Researcher: The target is a CHAT domain-containing protein from Cyanophyceae: MSIPRIKSSPNILGGAYGNGNAKTGQIPLPATIKEVSAISNTFLNTVNLIESAFSFSATEVQTPKHNILHLATHAEFNGNPNTSFIYFGNGDTVSLSNIKDWKMSNIDLIVLSACQTGSGKLGNGIEILGFGYQVQLAGAKASIASLWKVNDEGTQALMKSFYENVKIGDRPTSEALRQAQIDTIHSQQFSHPFYWSAFILIGSGL

The starting antibody Fv, numbered sequentially along each chain, is: VH: EVQLQESGPSLVKPSQTLSLTCSVTGDSVSDLWWSWIRKFPGNKLEYMGYISFSGRTEYHPSLKSRISITRDTSKNQYYLQLNSVTTEDTATYYCASGNGAVWGAGTTVTVSS VL: DIVLTQSPATLSVTPGDSVSLSCRASQSIDKSLHWYQQKSHESPRLLIKYASELISGIPSRFSGSGSGTDFTLSINSVETEDFGMYFCQQDKTQIYTFGGGTKLEIK

Backbone model:
Amino acid sequence: MSIPRIKSSPNILGGAYGNGNAKTGQIPLPATIKEVSAISNTFLNTVNLIESAFSFSATEVQTPKHNILHLATHAEFNGNPNTSFIYFGNGDTVSLSNIKDWKMSNIDLIVLSACQTGSGKLGNGIEILGFGYQVQLAGAKASIASLWKVNDEGTQALMKSFYENVKIGDRPTSEALRQAQIDTIHSQQFSHPFYWSAFILIGSGL
Amino acid sequence: EVQLQESGPSLVKPSQTLSLTCSVTGDSVSDLWWSWIRKFPGNKLEYMGYISFSGRTEYHPSLKSRISITRDTSKNQYYLQLNSVTTEDTATYYCASGNGAVWGAGTTVTVSS
Amino acid sequence: DIVLTQSPATLSVTPGDSVSLSCRASQSIDKSLHWYQQKSHESPRLLIKYASELISGIPSRFSGSGSGTDFTLSINSVETEDFGMYFCQQDKTQIYTFGGGTKLEIK
Repeated sequence: MSIPRIKSSPNILGGAYGNGNAKTGQIPLPATIKEVSAISNTFLNTVNLIESAFSFSATEVQTPKHNILHLATHAEFNGNPNTSFIYFGNGDTVSLSNIKDWKMSNIDLIVLSACQTGSGKLGNGIEILGFGYQVQLAGAKASIASLWKVNDEGTQALMKSFYENVKIGDRPTSEALRQAQIDTIHSQQFSHPFYWSAFILIGSGL
Repeated sequence: EVQLQESGPSLVKPSQTLSLTCSVTGDSVSDLWWSWIRKFPGNKLEYMGYISFSGRTEYHPSLKSRISITRDTSKNQYYLQLNSVTTEDTATYYCASGNGAVWGAGTTVTVSS
Repeated sequence: DIVLTQSPATLSVTPGDSVSLSCRASQSIDKSLHWYQQKSHESPRLLIKYASELISGIPSRFSGSGSGTDFTLSINSVETEDFGMYFCQQDKTQIYTFGGGTKLEIK
């Protein structure tokens, strides 16, 4: 069985929620907007949903039309799948337990590029494996998400490098992520393992 | 809103180096991909190459031996350098965003003695 | 090395006519084909991406179709502002290539 790879001209749905909400402890993440803009600059076949237009219903409607789903937003994972959430720009949330009901059969890769808020559980990898499992139940072939809280700028840097490597390399998703991690090691700002080792690929079939 | 403006000489002698500048406004030159494209007399378009977020470049195979694309983050500019030009390099040169959505106005360069 | 062949080279029409412009790729590029318009003394403008997706702000009289090797740009009821050059472009490979262009001119 060959290692699956992303198509050279993928259809990407980008969602960005950068404004935050002080009532929920969400600080602004302005790099999220730049992150999805960079994706559309890299891949012409990108649709971006920004801030209040980034609703769950709009995302769900667009999901069947794309093969990569990139969520640059806030998340809170706290060990309980019913109270662990991905946030959308209009105030919608999707709990970890409800992800399996999101129809993702067309999705080769979902990327959760999220800065976690709340709980403060650093390094809780069990929730990320749960996320990976839930998106597979939803029909997605693979996912990328962080193991722990990483800052907004570091997340953006890694994700830009990831998509650059997808475009340039015609390579498996795992190699594109590995190369992005190597590129980040060589950066001046984000060379510490805390920034680049947080993100993992979960799943197969790409 | 991203805007691009080419600048440089309109006349270059054969065997010299053509140097063009693209000034970028509305975003940082290090945040996006950027390209150079030229249009020959006779309306043929040629994609010359790009520079990526990280500064990686890729060039048209016919140009690899004499082309360089670079950038300067402090000036928010990126550059084309084409060495050893001939009359066949006479064209209108465009800078463009990596996705092709935004183009500069173009600058016409004539290579002649 | 993907060659894009556009036909016809020139298309002379009267405003109100409906036209189709052809672009053929030397090998399959799936739907990685885009259409540009360039009017006299202007920069190219992206009209259609990914074979059939109309760019925001482009009039609905433009449409695109095709996949693989054969692609079509259609203009329903040509208007006077539509005259100019039309180019197809592929981005299946890292170094993009353009077609030779079709000139749409008034009869």

Modeller: All structures and changes in binding here are computed, not measured.

Researcher: The first mutant has phenylalanine in place of heavy Ser30, aspartate in place of heavy Ser52 and lysine in place of heavy Phe53. Ser30 grazes target Lys160, Ser52 hydrogen-bonds to target Glu164, and Phe53 rests against target Ala38 and Lys160. Is complex formation favoured or disfavoured?

Modeller: Strongly disfavoured, in the prediction, and no reliable pose emerges. Aspartate near Glu164 and lysine near Lys160 would each face a like charge, though no swap can be singled out.

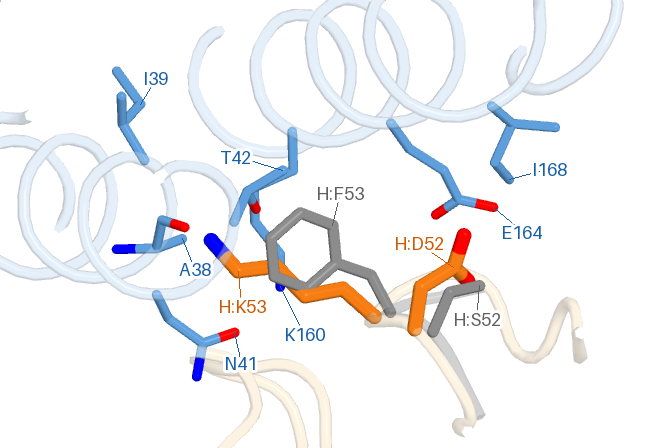
Heavy Lys53 and Asp52 overlaid on the earlier pose near target Ala38, Lys160 and Glu164, with old side chains gray, new ones orange and target residues blue. In every panel, a dashed line is a polar contact in that particular model; only those that persist from model to model count as bonds in the text.

Researcher: Take histidine in place of heavy Trp33, which lies against target Asn41, Thr42, Glu164, Lys167 and Ile168, hydrogen-bonding to Thr42 and, through its backbone, to Asn41. Does the antibody bind better?

Modeller: No, it is predicted to bind far worse, with no dependable pose. The smaller, more polar histidine probably cannot span these two helical stretches as the indole ring does.

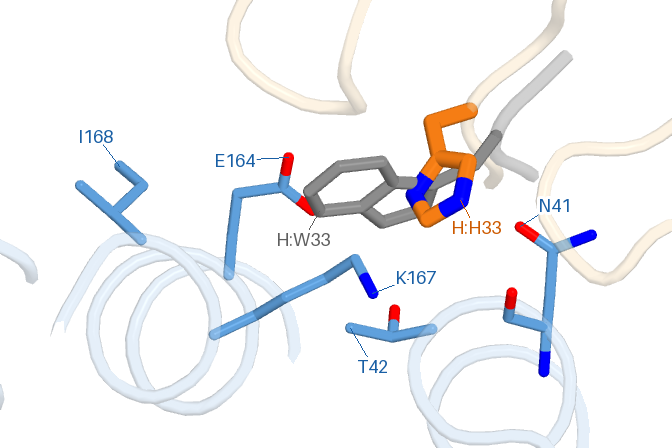
Histidine in place of heavy Trp33, with target Asn41, Thr42, Glu164, Lys167 and Ile168.

Researcher: Try tryptophan in place of heavy Leu32, threonine in place of heavy Ser52 and lysine in place of heavy Arg56. Leu32 leans on target Asn41, and Ser52 bonds to target Glu164. Arg56 salt-bridges to Glu164, bonds to target Asn165, touches target Ile168 and sits near the like-charged target Arg171. Is binding up, down or flat?

Modeller: Up, as modelled, making this the running best. Trp32 and Thr52 keep the old contacts. Lys56 keeps Glu164 and Asn165, adds a salt bridge to target Asp183 and avoids Arg171. Nearby backbone hydrogen bonds also rearrange. Better charge pairing or the larger ring could help, but the credit is shared.

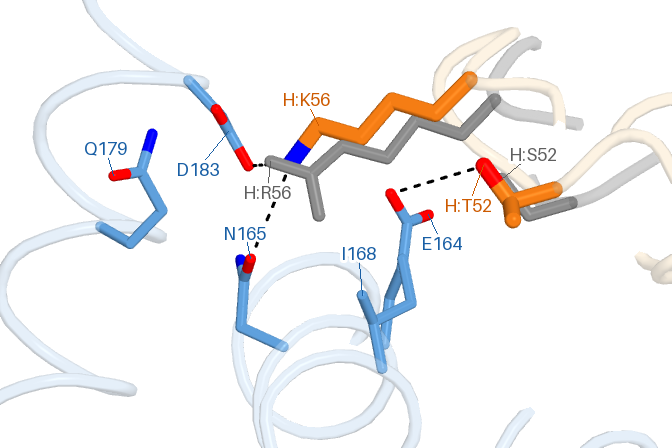
Heavy Lys56 and Thr52 with target Glu164, Asn165, Ile168 and Asp183.

Researcher: Next is tyrosine in place of heavy Ser54, with alanine in place of light Ser32. The heavy serine bonds to target Glu164 through both side chain and backbone, while the light one just brushes target Ser9. Is the complex favoured?

Modeller: It is predicted to be disfavoured. Tyr54 reaches target Ser161 and the backbone of target Ala157, but gives up the side-chain bond to Glu164. Light Ala32 still brushes Ser9, so that lost bond is the likelier cause.

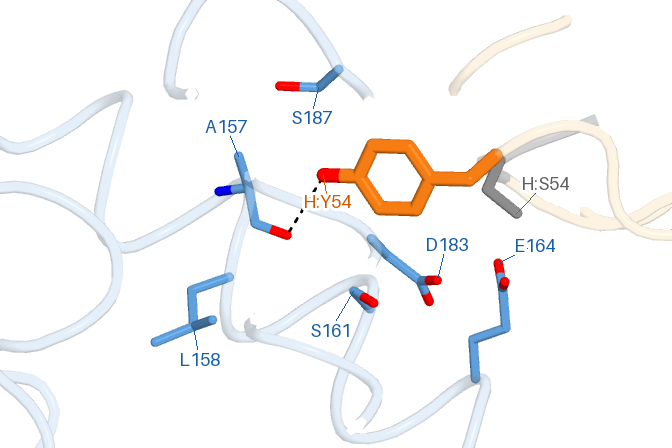
Tyrosine in place of heavy Ser54, with target Ala157, Ser161 and Glu164.

Researcher: What about lysine in place of heavy Thr52 and serine in place of heavy Asn99? Thr52 bonds to target Glu164. Asn99 bonds to the backbone of target Ser40 and Asn41 and contacts target Leu44. Is binding better?

Modeller: No, the computed binding is much worse, without a trustworthy pose. Lysine complements glutamate in charge but may be too long here, and serine may fall short of Asn99's partners.

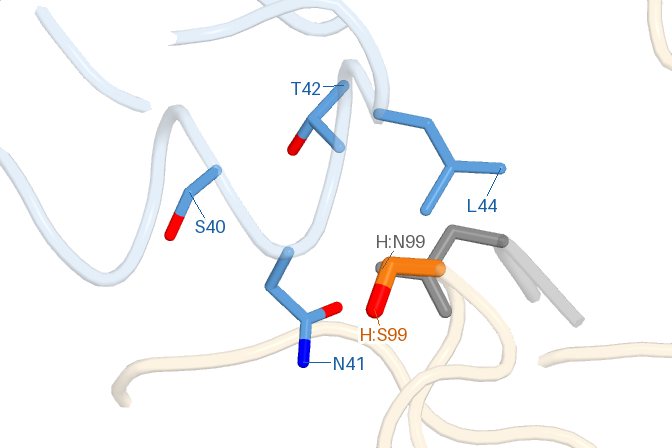
Serine in place of heavy Asn99, with target Ser40, Asn41 and Leu44.

Researcher: Consider leucine in place of heavy Trp32, histidine in place of light Glu53 and glutamine in place of light Tyr96. Trp32 rests on target Asn41, while Glu53 and Tyr96 skim target Asn45 and Lys167, respectively. Up, down or flat?

Modeller: Sharply down, by prediction. Leu32 still meets Asn41, His53 grazes target Val47, and Gln96 has no lasting contact. Heavy Ser30, Asp31 and Lys56 lose hydrogen bonds, though others form elsewhere. The aromatic rings may help position the loops, but the contacts leave the size of the drop unexplained.

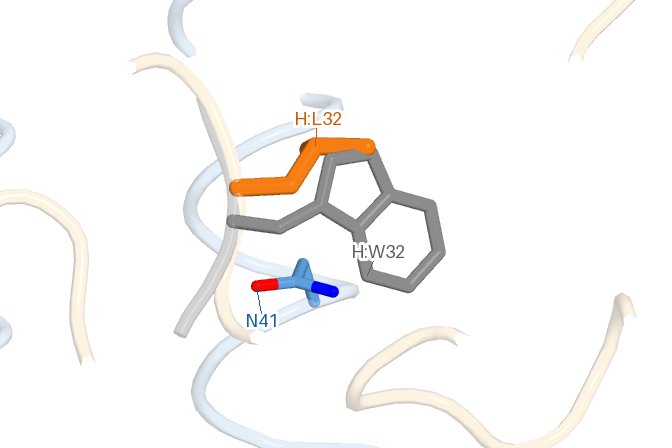
Leucine in place of heavy Trp32, beside target Asn41.

Researcher: Now take methionine in place of heavy Phe53, histidine in place of heavy Lys56 and valine in place of light Lys49. Phe53 sits against target Ala38, Lys160 and Glu164. Lys56 pairs with target Glu164 and Asp183, and Lys49 touches target Leu44 and bonds to its backbone. Is association favoured or disfavoured?

Modeller: Heavily disfavoured in the model, which gives no credible pose. Losing a flat ring and two long, charged side chains probably weakens both chains' contacts at once.

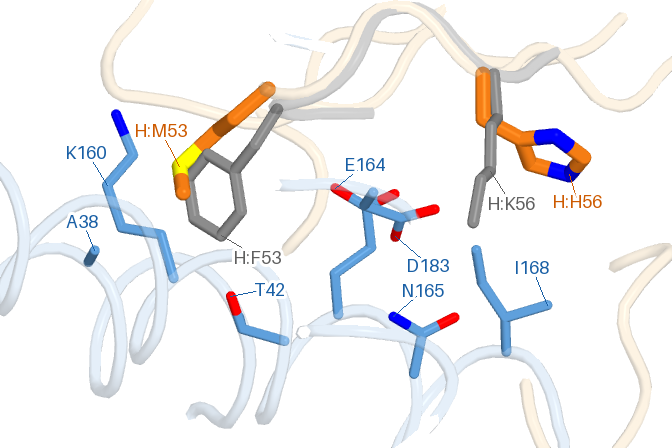
Heavy Met53 and His56 overlaid on the earlier pose, with target Ala38, Lys160, Glu164 and Asp183.

Researcher: Suppose we have arginine in place of heavy Lys56, with its salt bridges to target Glu164 and Asp183, and tyrosine in place of light Lys92, which grazes target Ser8. Does it bind better?

Modeller: No, predicted binding is about the same, so the running best stands. Arg56 drops the salt bridges and lies on target Ile168, near target Arg171, while Tyr92 only grazes Ser8. Those salt bridges may matter less than they appear to.

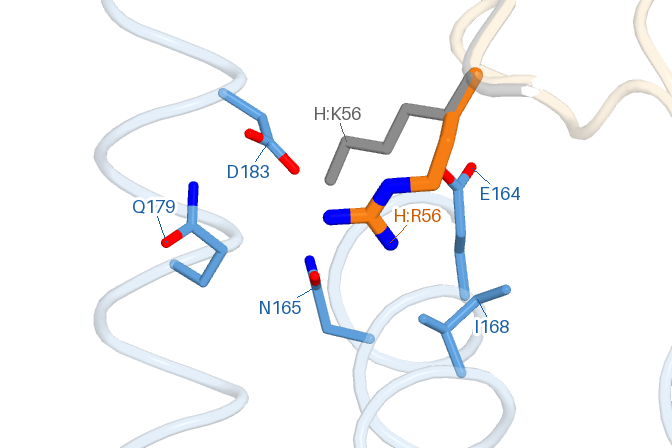
Arginine in place of heavy Lys56, with target Glu164, Ile168 and Asp183.

Researcher: Then comes lysine in place of heavy Asp27, which has no persistent target contact, and serine in place of heavy Thr52, which bonds to target Glu164. Up, down or flat?

Modeller: Up, in the prediction, and both swaps carry forward. Ser52 keeps its bond and Lys27 brushes target Ser37. Heavy Trp32 gains a hydrogen bond to Ser37, and heavy Trp33 and Asn99 regain backbone bonds to target Asn41, while heavy Asp31 loses its own and heavy Lys56 lets go of target Asn165 and Asp183. A better fit along the Asn41 helix may explain the gain.

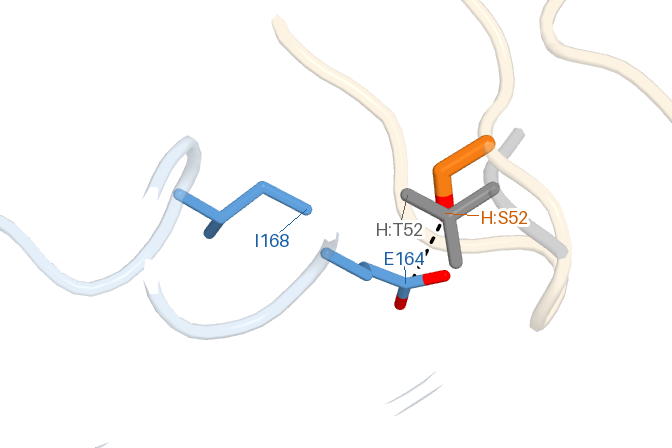
Serine in place of heavy Thr52, with target Glu164 and Ile168.

Researcher: Is complex formation favoured by asparagine in place of heavy Lys27, which only brushes target Ser37?

Modeller: It is predicted to be favoured, and this becomes the running best. Asn27 makes no stable contact with the target, so the contacts don't explain it.

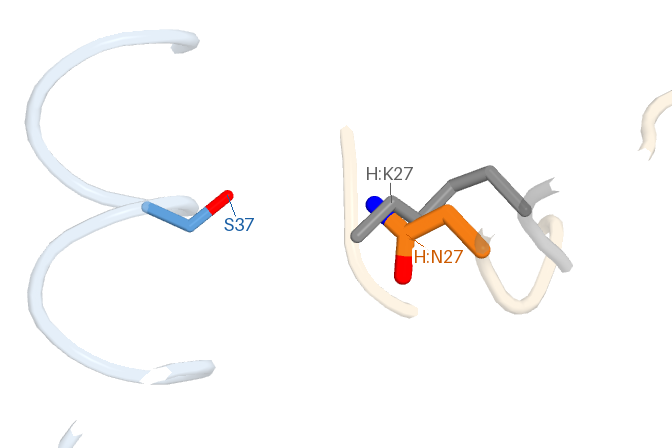
Asparagine in place of heavy Lys27, with target Ser37.

Researcher: Try histidine in place of heavy Ser52 and glutamine in place of heavy Asn99. Ser52 bonds to target Glu164, and Asn99 holds target Ser40, Asn41 and Leu44. Is binding better?

Modeller: No, it is modelled as worse, and the antibody docks differently. His52 meets target Pro64 and Lys65, and Gln99 lies on target Val47. The larger side chains may not fit the original site.

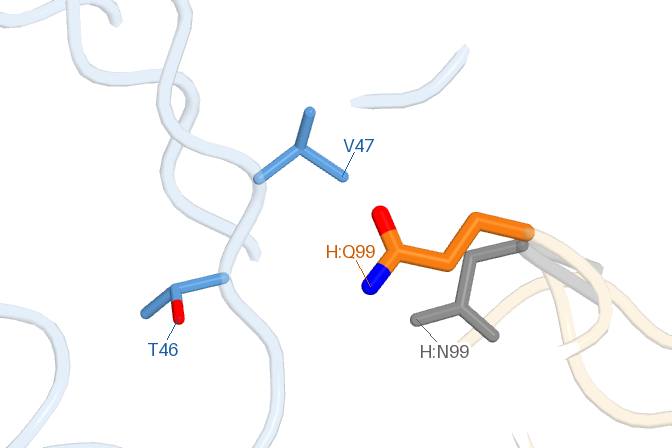
Glutamine in place of heavy Asn99 near target Thr46 and Val47, with the old binder overlaid on the new pose.

Researcher: Take glycine in place of heavy Asp31, threonine in place of heavy Phe53 and isoleucine in place of light Asp91. Asp31 salt-bridges to target Lys160, Phe53 covers target Ala38, Lys160 and Glu164, and Asp91 skims target Leu44. Up, down or flat?

Modeller: Far down, as computed, with no convincing pose. Removing both the charge partner and the ring beside Lys160 is a plausible cause.

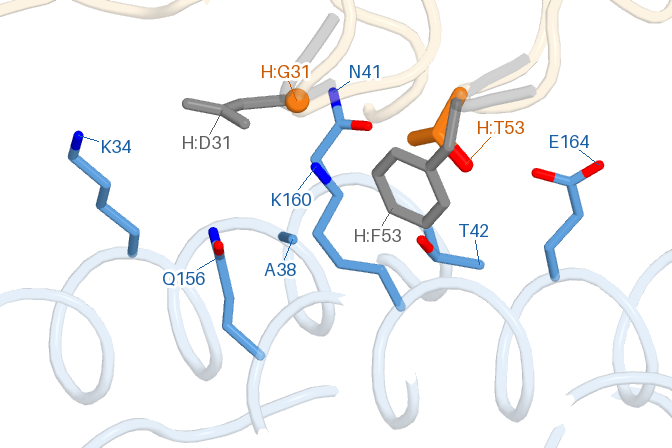
Heavy Thr53 and Gly31 overlaid on the earlier pose, with target Ala38, Lys160 and Glu164.

Researcher: How about leucine in place of heavy Trp32, arginine in place of heavy Lys56 and serine in place of heavy Asn99? Trp32 bonds to target Ser37 and rests on target Asn41, Lys56 now lies on target Ile168, and Asn99 holds target Ser40, Asn41 and Leu44. Favoured or disfavoured?

Modeller: Strongly disfavoured, the prediction says. Leu32 loses the Ser37 bond, Ser99 loses the Ser40 bond, and Arg56 approaches target Arg171. Arginine was tolerated earlier, so the other swaps are the likelier causes.

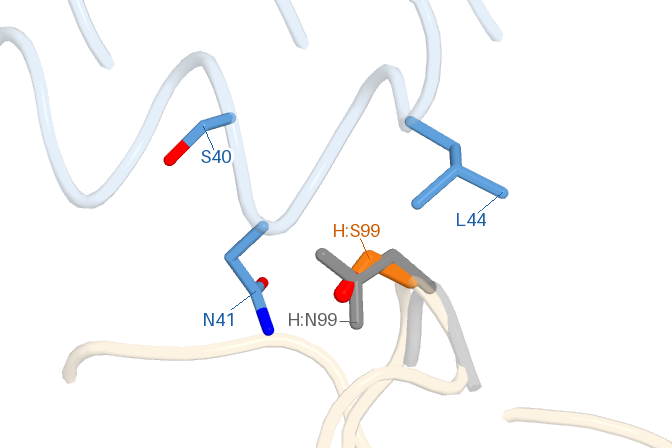
Serine in place of heavy Asn99, with target Ser40, Asn41 and Leu44.

Researcher: Consider asparagine in place of heavy Trp32 and glutamate in place of heavy Phe53, whose rings cover target Asn41 and Ala38, respectively. Does that bind better?

Modeller: No, far worse binding is expected. Asn32 scarcely reaches Asn41. Glu53 stays against Ala38 and bonds to Asn41, but heavy Ser30 and Asp31 lose their bonds to target Lys160. A new polar contact apparently cannot replace the broad aromatic surfaces.

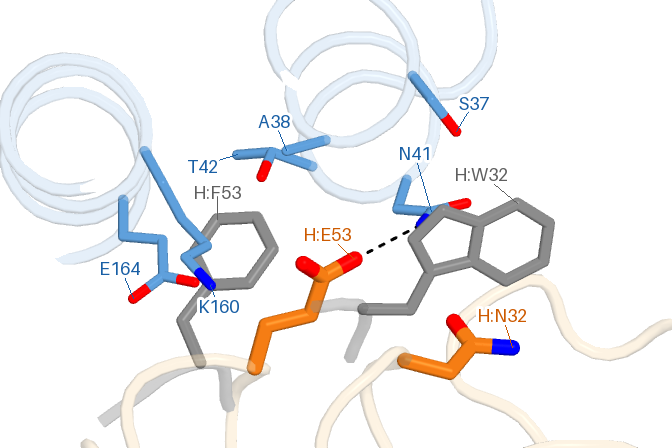
Heavy Glu53 and Asn32 with target Ser37, Ala38, Asn41 and Lys160.

Researcher: Take isoleucine in place of heavy Trp32, leucine in place of heavy Ser52 and valine in place of heavy Ser54. Trp32 bonds to target Ser37, and both serines bond to target Glu164. Up, down or flat?

Modeller: Steeply down, in the model. Ile32 touches target Ala38 and Asn41, Leu52 presses on Glu164, and Val54 touches target Asp183. None of these side chains can hydrogen-bond, and leaving Glu164's carboxylate beside hydrocarbon is probably costly.

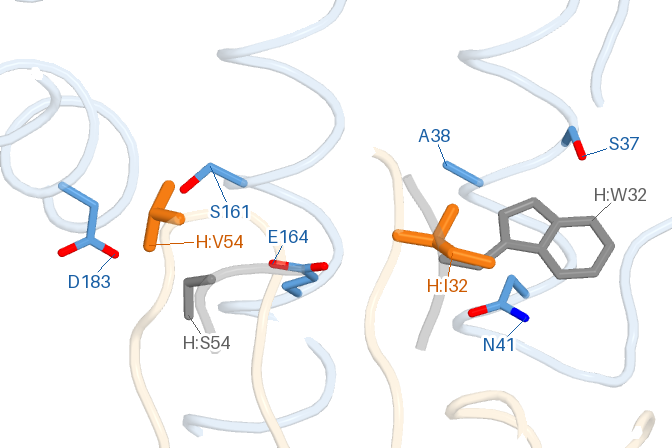
Heavy Ile32 and Val54 with target Ser37, Ala38, Asn41, Glu164 and Asp183.

Researcher: Which design is best overall?

Modeller: The one with heavy Asn27, Trp32 and Lys56, and heavy Ser52 restored. It has a confidently modelled interface and is predicted to bind far better than the start: VH: EVQLQESGPSLVKPSQTLSLTCSVTGNSVSDWWWSWIRKFPGNKLEYMGYISFSGKTEYHPSLKSRISITRDTSKNQYYLQLNSVTTEDTATYYCASGNGAVWGAGTTVTVSS VL: DIVLTQSPATLSVTPGDSVSLSCRASQSIDKSLHWYQQKSHESPRLLIKYASELISGIPSRFSGSGSGTDFTLSINSVETEDFGMYFCQQDKTQIYTFGGGTKLEIK

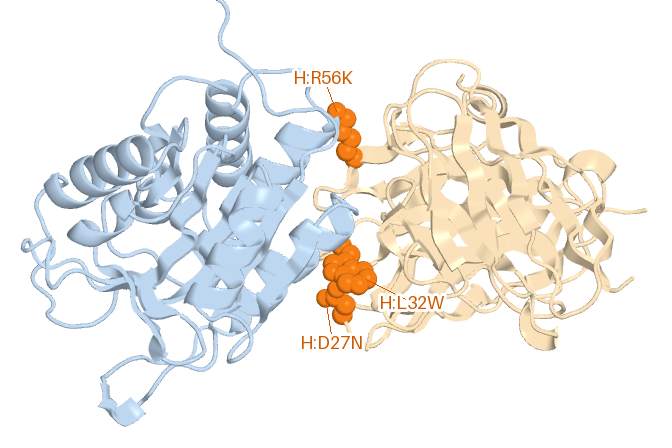
The final complex, target pale blue and binder pale orange, with side chains that differ from the start as orange spheres.

Researcher: What does this target want from a binder?

Modeller: The predictions favour aromatic rings against its helices: heavy Trp33 between target Thr42 and Ile168, heavy Trp32 at target Ser37 and Asn41, and heavy Phe53 over target Ala38 and Lys160. Of these, only Trp33 is tested alone.

They also favour small hydroxyl side chains at heavy 52 and 54 for target Glu164, aspartate at heavy 31 for target Lys160, and asparagine at heavy 99 for the target backbone at Ser40 and Asn41. Heavy 56 appears to accept lysine or arginine, and heavy 27 prefers asparagine to lysine for reasons unclear. Light His34, Leu46, Lys49 and Tyr50 surround target Leu44, and light Tyr96 bonds to target Lys167.

The predictions argue against replacing those rings, changing the length of heavy Asn99, or putting bulky, charged or greasy side chains where the serines meet Glu164, though most of that evidence comes from combined swaps.